# Tuning a nanobody against dUTPase

The target was deoxyuridine 5'-triphosphate nucleotidohydrolase (dUTPase), the enzyme that hydrolyses dUTP to dUMP. The site was a patch built mostly of β-strands, with an open backbone edge beside hydrophobic side chains.

Target sequence: MSSALSAGYDLSSAVETKVPARGKALVATDLSIAIPEGTYVHIAPHSEITLKHSIDVGAGVIDADYRGPIGVILFNHSNADFEVKVGDRIAQLIIERIVALEVEEVADLDSTARGEGGFGSTGV

Starting nanobody: QVQLQESGGGLVQAGGSLRLSCAASGTGFRILNSGWYRQAPGKERELVAGIIRGVVEIYADSVKGRFTISRDNAKNTVYLQMNSLKPEDTAVYYCAVLVQDLYDPDDEYDYWGQGTQVTVSS

Structure prediction before any mutation:
């Protein structure tokens, strides 16, 4: 279940697979996404598997203009194999607004410049 | 409190097109996400296409490039344009929405339509 303020869209596994103990696996969703300009998406952990099974998501930010498949990398931080069944909710998409200046400038800003003054107007 | 009415299903030859509509009625809610699912006999229900937060579109890979989801906010209606239909697209298609209660915004509910049959003959 998601909300406009904090929740994302649940991603479900399209495959039956195993995330080995202390290992990782790429899990297909058989979904593709189209992200409008001014928006980006990231893949976040689903709270059920994080709490129960010590599973983390190797997430990426999916930028605007991406038109392609969604796969989820799961990392298993436990000593037991984690079984993924078809239909299991394994991650969530979180949709966020971009405050774009310039892509190159944003990529060029070091953490010191933005971090020191970047607590922004509030000095955060 | 939310009622969903699907329409636009039917029988069509392979290669043909159909447009599904899903009208939402009722008061006291805001639609957050909307979409179409389908269920073929003997298979589990699967997501076909969705619109998240009214802006991000998601498609099953099996329909990407052939189906287009859209919505009309003024009419609380979501559409699925289905082109280049294949026999494999034969299923009952269900409209679904995630709504937010306007009186208690932390409450979110899923509502499902009754389904409309789409049959694609070879």
């Amino acid at each position: 279940m998601s909300s406009a303020l904090s929740a994302g869209y649940d991603l479900s596994s399209a495959v039956e697979t195993k995330v080995p103990a202390r290992g990782k696996a790429l899990v297909a969703t058989d979904l593709s996404i189209a992200i409008p300009e001014g928006t980006y998406v990231h893949i976040a952990p689903h709270s059920e598997i994080t709490l129960k099974h010590s599973i983390d998501v190797g997430a990426g930010v999916i930028d605007a203009d991406y038109r392609g498949p969604i796969g989820v990398i799961l990392f298993n931080h436990s000593n037991a194999d984690f079984e993924v069944k078809v239909g299991d909710r394994i991650a969530q998409l979180i949709i966020e607004r971009i405050v774009a200046l310039e892509v190159e400038e944003v990529a060029d800003l070091d953490s010191t410049a933005r971090g020191e003054g970047g607590f922004g107007s509030t000095g955060v | 409190q939310v009622q969903l009415q699907e329409s636009g299903g039917g029988l069509v030859q392979a290669g043909g097109s159909l447009r599904l509509s899903c009208a939402a009625s009722g008061t006291g809610f805001r639609i957050l996400n909307s979409g179409w699912y389908r269920q073929a006999p003997g298979k589990e229900r699967e997501l076909v296409a969705g619109i998240i937060r009214g802006v991000v579109e998601i498609y099953a890979d099996s329909v990407k490039g052939r189906f287009t989801i859209s919505r009309d906010n003024a009419k609380n209606t979501v559409y699925l344009q289905m082109n280049s239909l294949k026999p494999e697209d034969t299923a009952v298609y269900y409209c679904a929405v995630l709504v937010q209660d306007l009186y208690d915004p932390d409450d979110e509910y899923d509502y499902w339509g009754q389904g409309t049959q789409v049959t694609v003959s070879s």

Numbering runs sequentially along each chain, not by an antibody scheme. All structures and binding changes here were computed, and none was measured.

At the start, the binder's E57 and Y59 in CDR2 and framework D61 paired backbone to backbone with target A34, S32 and D30, respectively. Nearby binder side chains rested on target Y9, L31, I33 and I95.

## Step 1: N33R/R53L

For N33R/R53L, predicted binding was far stronger, and this became the current lead. In CDR1, N33 had made no steady contact, whereas arginine reached the backbone of target G8 with a hydrogen bond and lay against Y9. In CDR2, R53 had touched only target I95. Leucine nestled among L5, S6, A7, I95, E96 and R97, with a backbone hydrogen bond to R97.

The pose shifted, bringing binder R30, V55 and V56 against target L5, R97 and T39, respectively. Both mutations looked useful, but this step could not divide the credit.

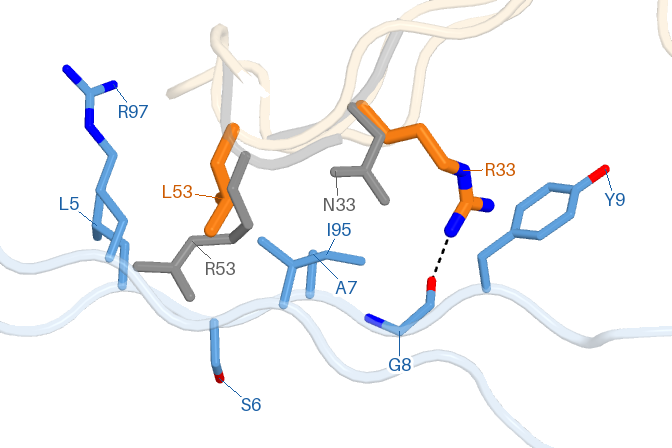
R53L and N33R near target L5–Y9, I95 and R97, with the old binder laid onto the new pose (old side chains gray, new orange, target blue). Only one of the repeated predictions is pictured each time, with dashes for its possible hydrogen bonds; the text follows the consensus of the predictions, so the two can differ.

## Step 2: L53H

With L53H in place, predicted binding fell. Histidine kept only target I95, and the pose moved. Binder I52 picked up target Y9, but the new contacts of R30, V55 and V56 were lost. A flat, polar ring probably fitted this niche less well than leucine, which stayed.

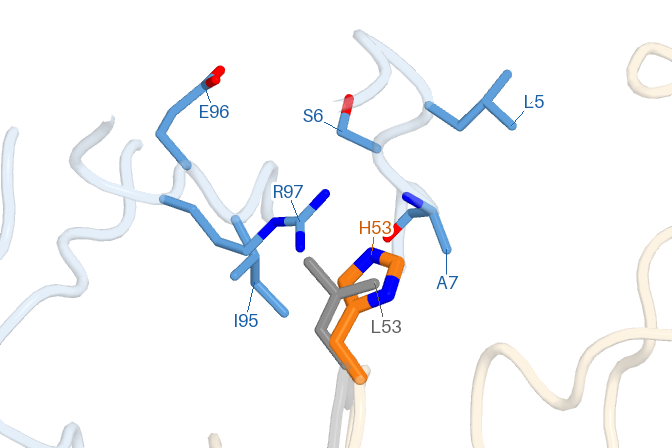
L53H with target L5–A7 and I95–R97.

## Step 3: Y59K/Y103E

Once Y59K/Y103E was in the sequence, expected affinity was much lower, and the pair was dropped. Binder Y59 had paired with the backbone of target S32, while Y103 in CDR3 had no stable contact. The variant could not be placed reliably on the target, so neither mutation could be singled out.

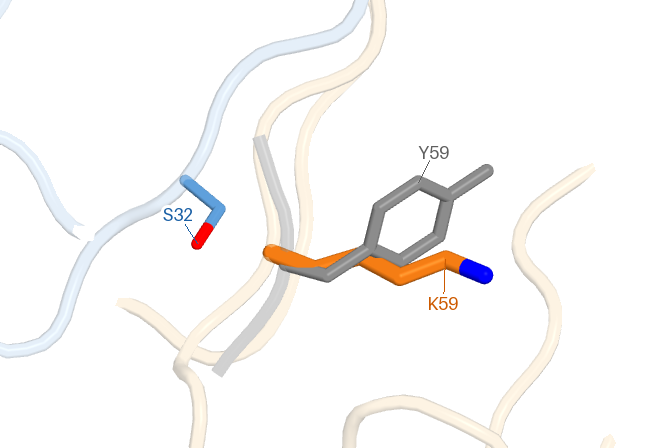
Y59K with target S32.

## Step 4: L102I

L102I came out neutral for predicted binding and was not kept. The pose moved, but neither isomer at this CDR3 position engaged the target steadily, so the altered branching had little to act on.

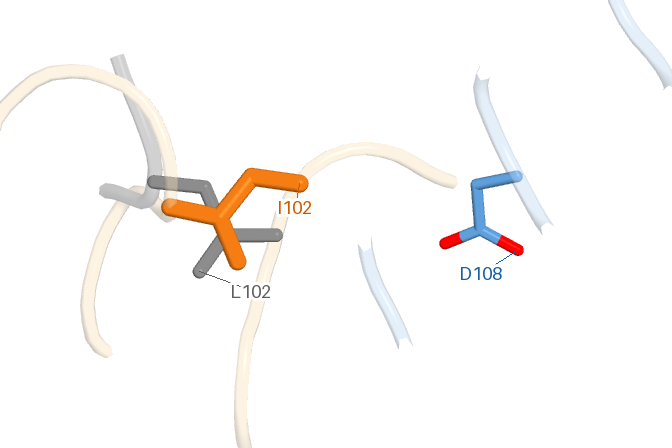
L102I with target D108.

## Step 5: G28F/L53M

Against the current lead, G28F/L53M was predicted to bind far more weakly. Binder position 28 in CDR1 made no lasting contact as either residue. Methionine at 53 retained only target A7, and binder V55 and V56 let go of target R97 and T39.

Hydrophobicity alone may not have been enough at 53, although replacing a flexible glycine could also have disturbed CDR1. Both mutations were discarded.

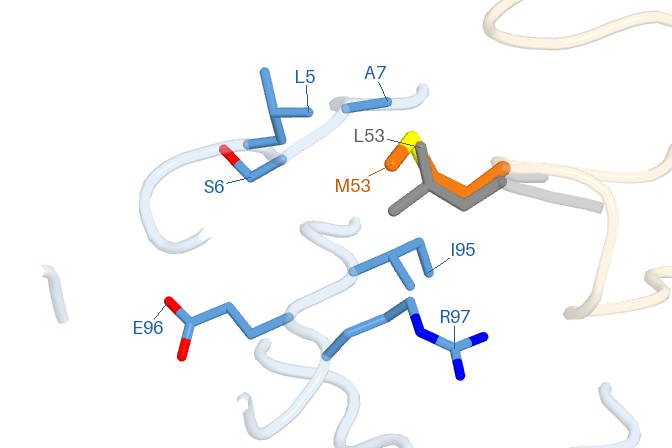
L53M with target L5–A7 and I95–R97.

## Step 6: R33Y

For R33Y, modelled binding was weaker. Tyrosine lost the hydrogen bond to the target's G8 backbone and only grazed Y9. As the pose shifted, framework L47 also left target Y9. Arginine was retained, and its advantage probably lay in a long, flexible chain that could rest on the ring while donating to the backbone.

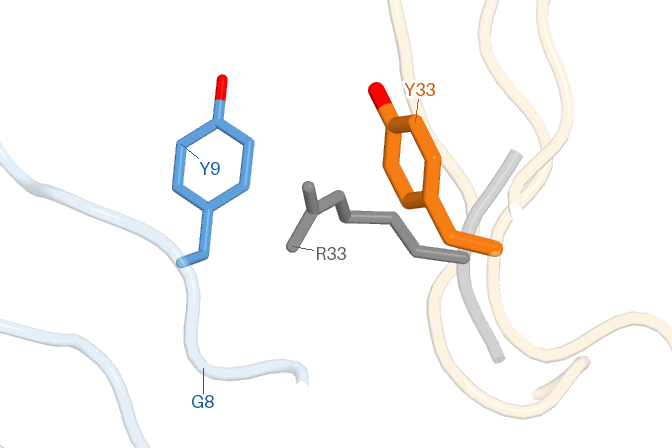
R33Y with target G8 and Y9.

## Step 7: Y111V

With Y111V, predicted binding stayed level. This CDR3 position had no persistent target contact before or after, which likely made the ring dispensable. The current lead was unchanged.

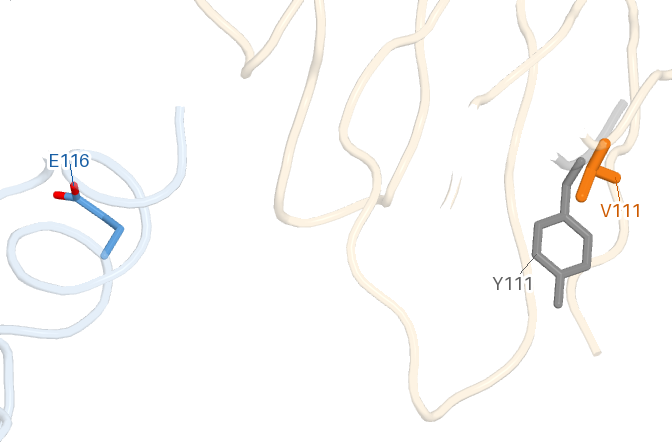
Y111V with target E116.

## Step 8: I58L

Once I58L was introduced, expected affinity was higher, and the variant became the current lead. In CDR2, isoleucine had sat against target L31, I33 and L93. Leucine kept the latter two and exchanged L31 for Y9. Since the isomers are equally large and similarly hydrophobic, the gain probably came from shape, with a branch one carbon farther out suiting this patch better.

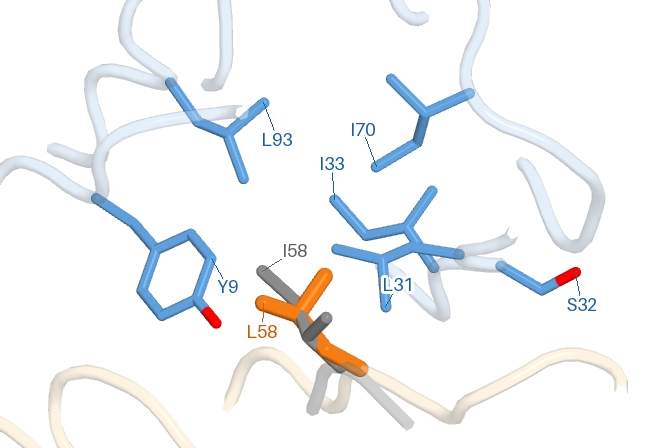
I58L with target Y9, L31, I33 and L93.

## Step 9: P105T

The computed verdict on P105T was neutral. Threonine should have loosened the CDR3 backbone and it added a hydroxyl, but like proline it found no regular partner on the target. It was not carried forward.

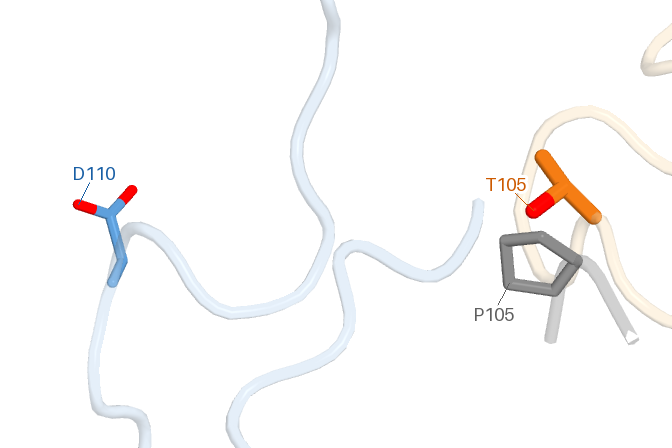
P105T with target D110.

## Step 10: Y103D

The Y103D variant and the current lead were predicted to bind about equally, so tyrosine stayed. Neither side chain held a target contact. The pose shifted and binder V55 slipped off target T39, at no evident cost. A negative charge was thus tolerated here, hinting that Y59K had been the trouble in step 3, though aspartate is not glutamate.

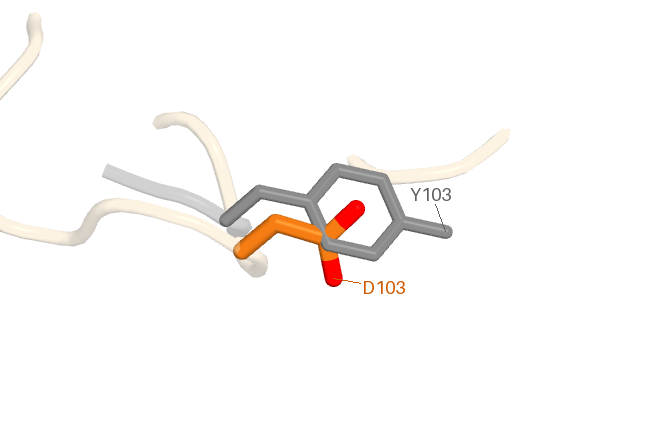
Y103D, with no target residue close enough to draw.

## Step 11: Y59T

For Y59T, predicted binding was stronger, making this the current lead. Threonine kept tyrosine's backbone hydrogen bond to target S32, while the pose shifted and binder V55 left target T39. The contacts did not explain the gain. Threonine's preference for β-strands may have helped this stretch of CDR2 pair with the target.

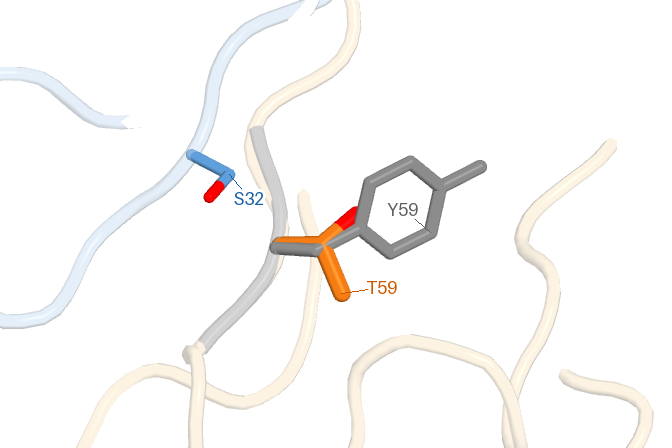
Y59T with target S32.

## Step 12: Y103D/E108R

With Y103D/E108R in place, modelled binding held steady. Binder position 103 again stayed clear of the target. Also in CDR3, E108 had no steady contact in the current lead, whereas arginine hydrogen-bonded to the backbone of target S6. That bond brought no net benefit, and the pair was set aside.

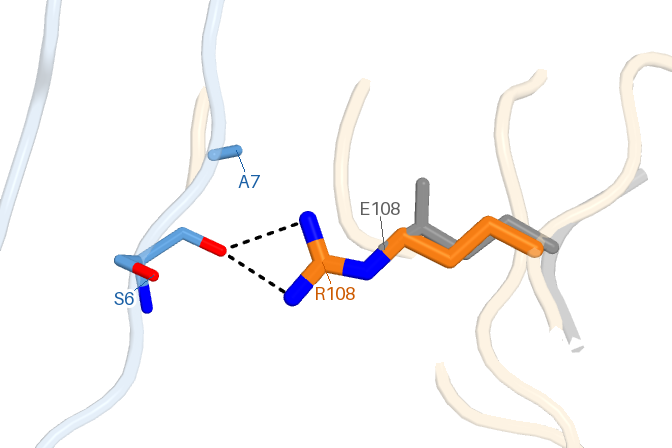
E108R with target S6 and A7.

## Step 13: L53N

Once L53N was in the sequence, expected affinity was far lower, and leucine stayed. Asparagine merely brushed target A7 and I95, giving up the close packing and the backbone bond to R97. Binder R30, L47 and V55 also came away from target L5, Y9 and R97, respectively. Asparagine roughly resembles leucine in outline, so the niche seemed to need a nonpolar surface as well as the shape.

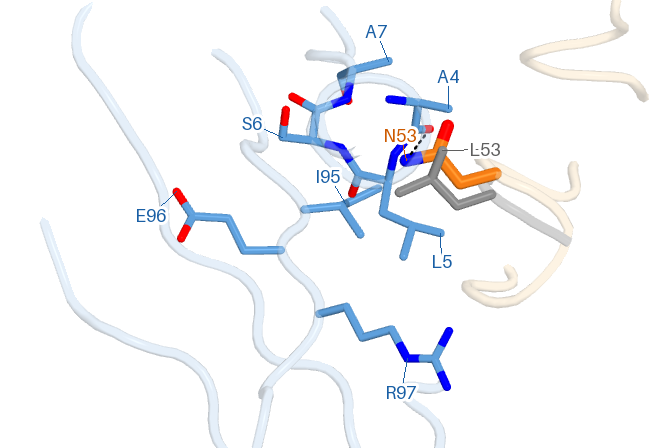
L53N with target A4–A7 and I95–R97.

## Step 14: E108R

E108R alone was computed to be neutral and was not adopted. Arginine again reached the backbone of target S6, where glutamate had no stable contact. At the rim of the interface, such a bond may do little more than replace one to water.

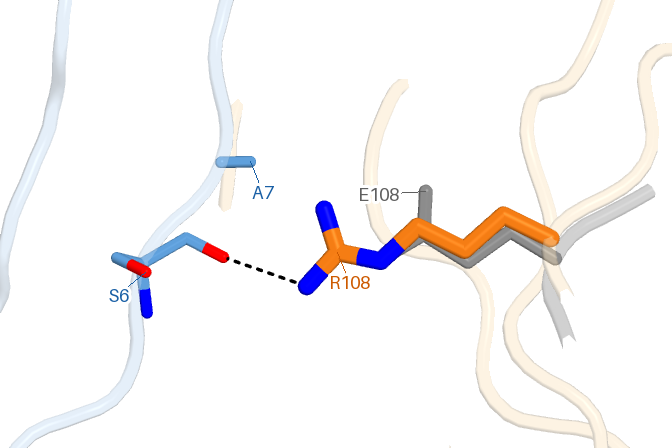
E108R with target S6 and A7.

## Step 15: L58T

Compared with the current lead, L58T was predicted to bind far more weakly and was rejected. Leucine had covered target Y9, I33 and L93, but with threonine no dependable pose emerged. A smaller, polar side chain presumably left this greasy patch unfilled, whereas both isoleucine and leucine could occupy it.

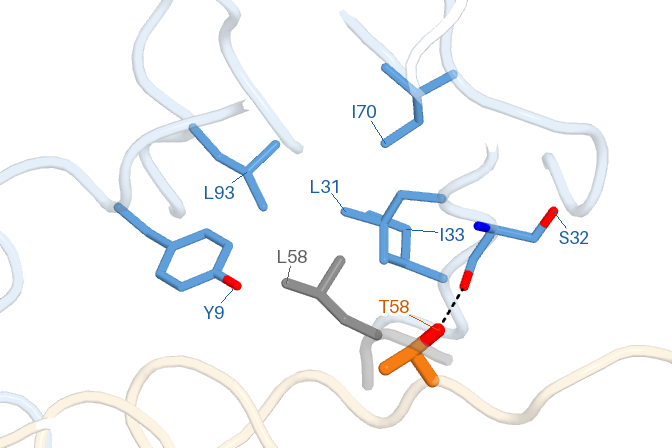
L58T with target Y9, L31, I33 and L93.

## What the target wanted

The best design came from step 11 and carried N33R/R53L/I58L/Y59T. It was predicted to bind far better than the start, although confidence in its modelled interface was only moderate.

Final nanobody: QVQLQESGGGLVQAGGSLRLSCAASGTGFRILRSGWYRQAPGKERELVAGIILGVVELTADSVKGRFTISRDNAKNTVYLQMNSLKPEDTAVYYCAVLVQDLYDPDDEYDYWGQGTQVTVSS

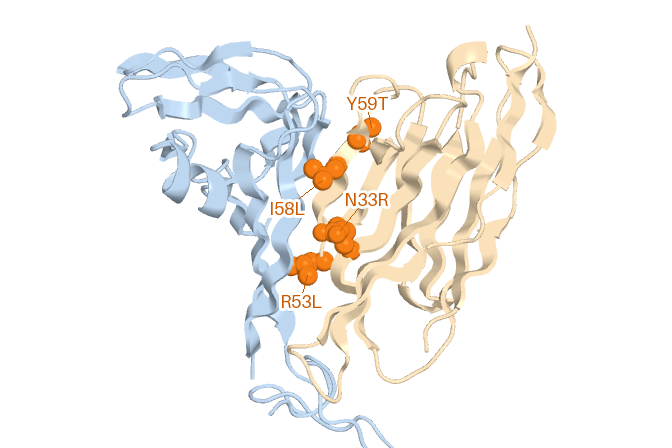
The final complex, with the target pale blue, the binder pale orange and the side chains changed from the start as orange spheres.

The predictions favored an interface carried mainly by CDR2. Binder E57, T59 and framework D61 paired with the backbone of target A34, S32 and D30, with D61 doing so despite the like charge of D30. Binder K64 added a hydrogen bond to S32. At binder position 59, threonine was preferred to tyrosine.

Beside that pairing, the predictions favored leucine at binder 53, between target L5–A7 and I95–R97, and leucine at 58, against target Y9, I33 and L93. Binder L47, I52, V55 and V56 extended the nonpolar packing. At binder 33 they favored arginine, able to reach both the target's G8 backbone and the Y9 ring.

They argued against polar residues at binder 53 or 58 and tyrosine at 33. Methionine at 53 and lysine at 59 were suspect, though each was tried only alongside another mutation. Changes confined to CDR3 made little predicted difference, even when they added a hydrogen bond.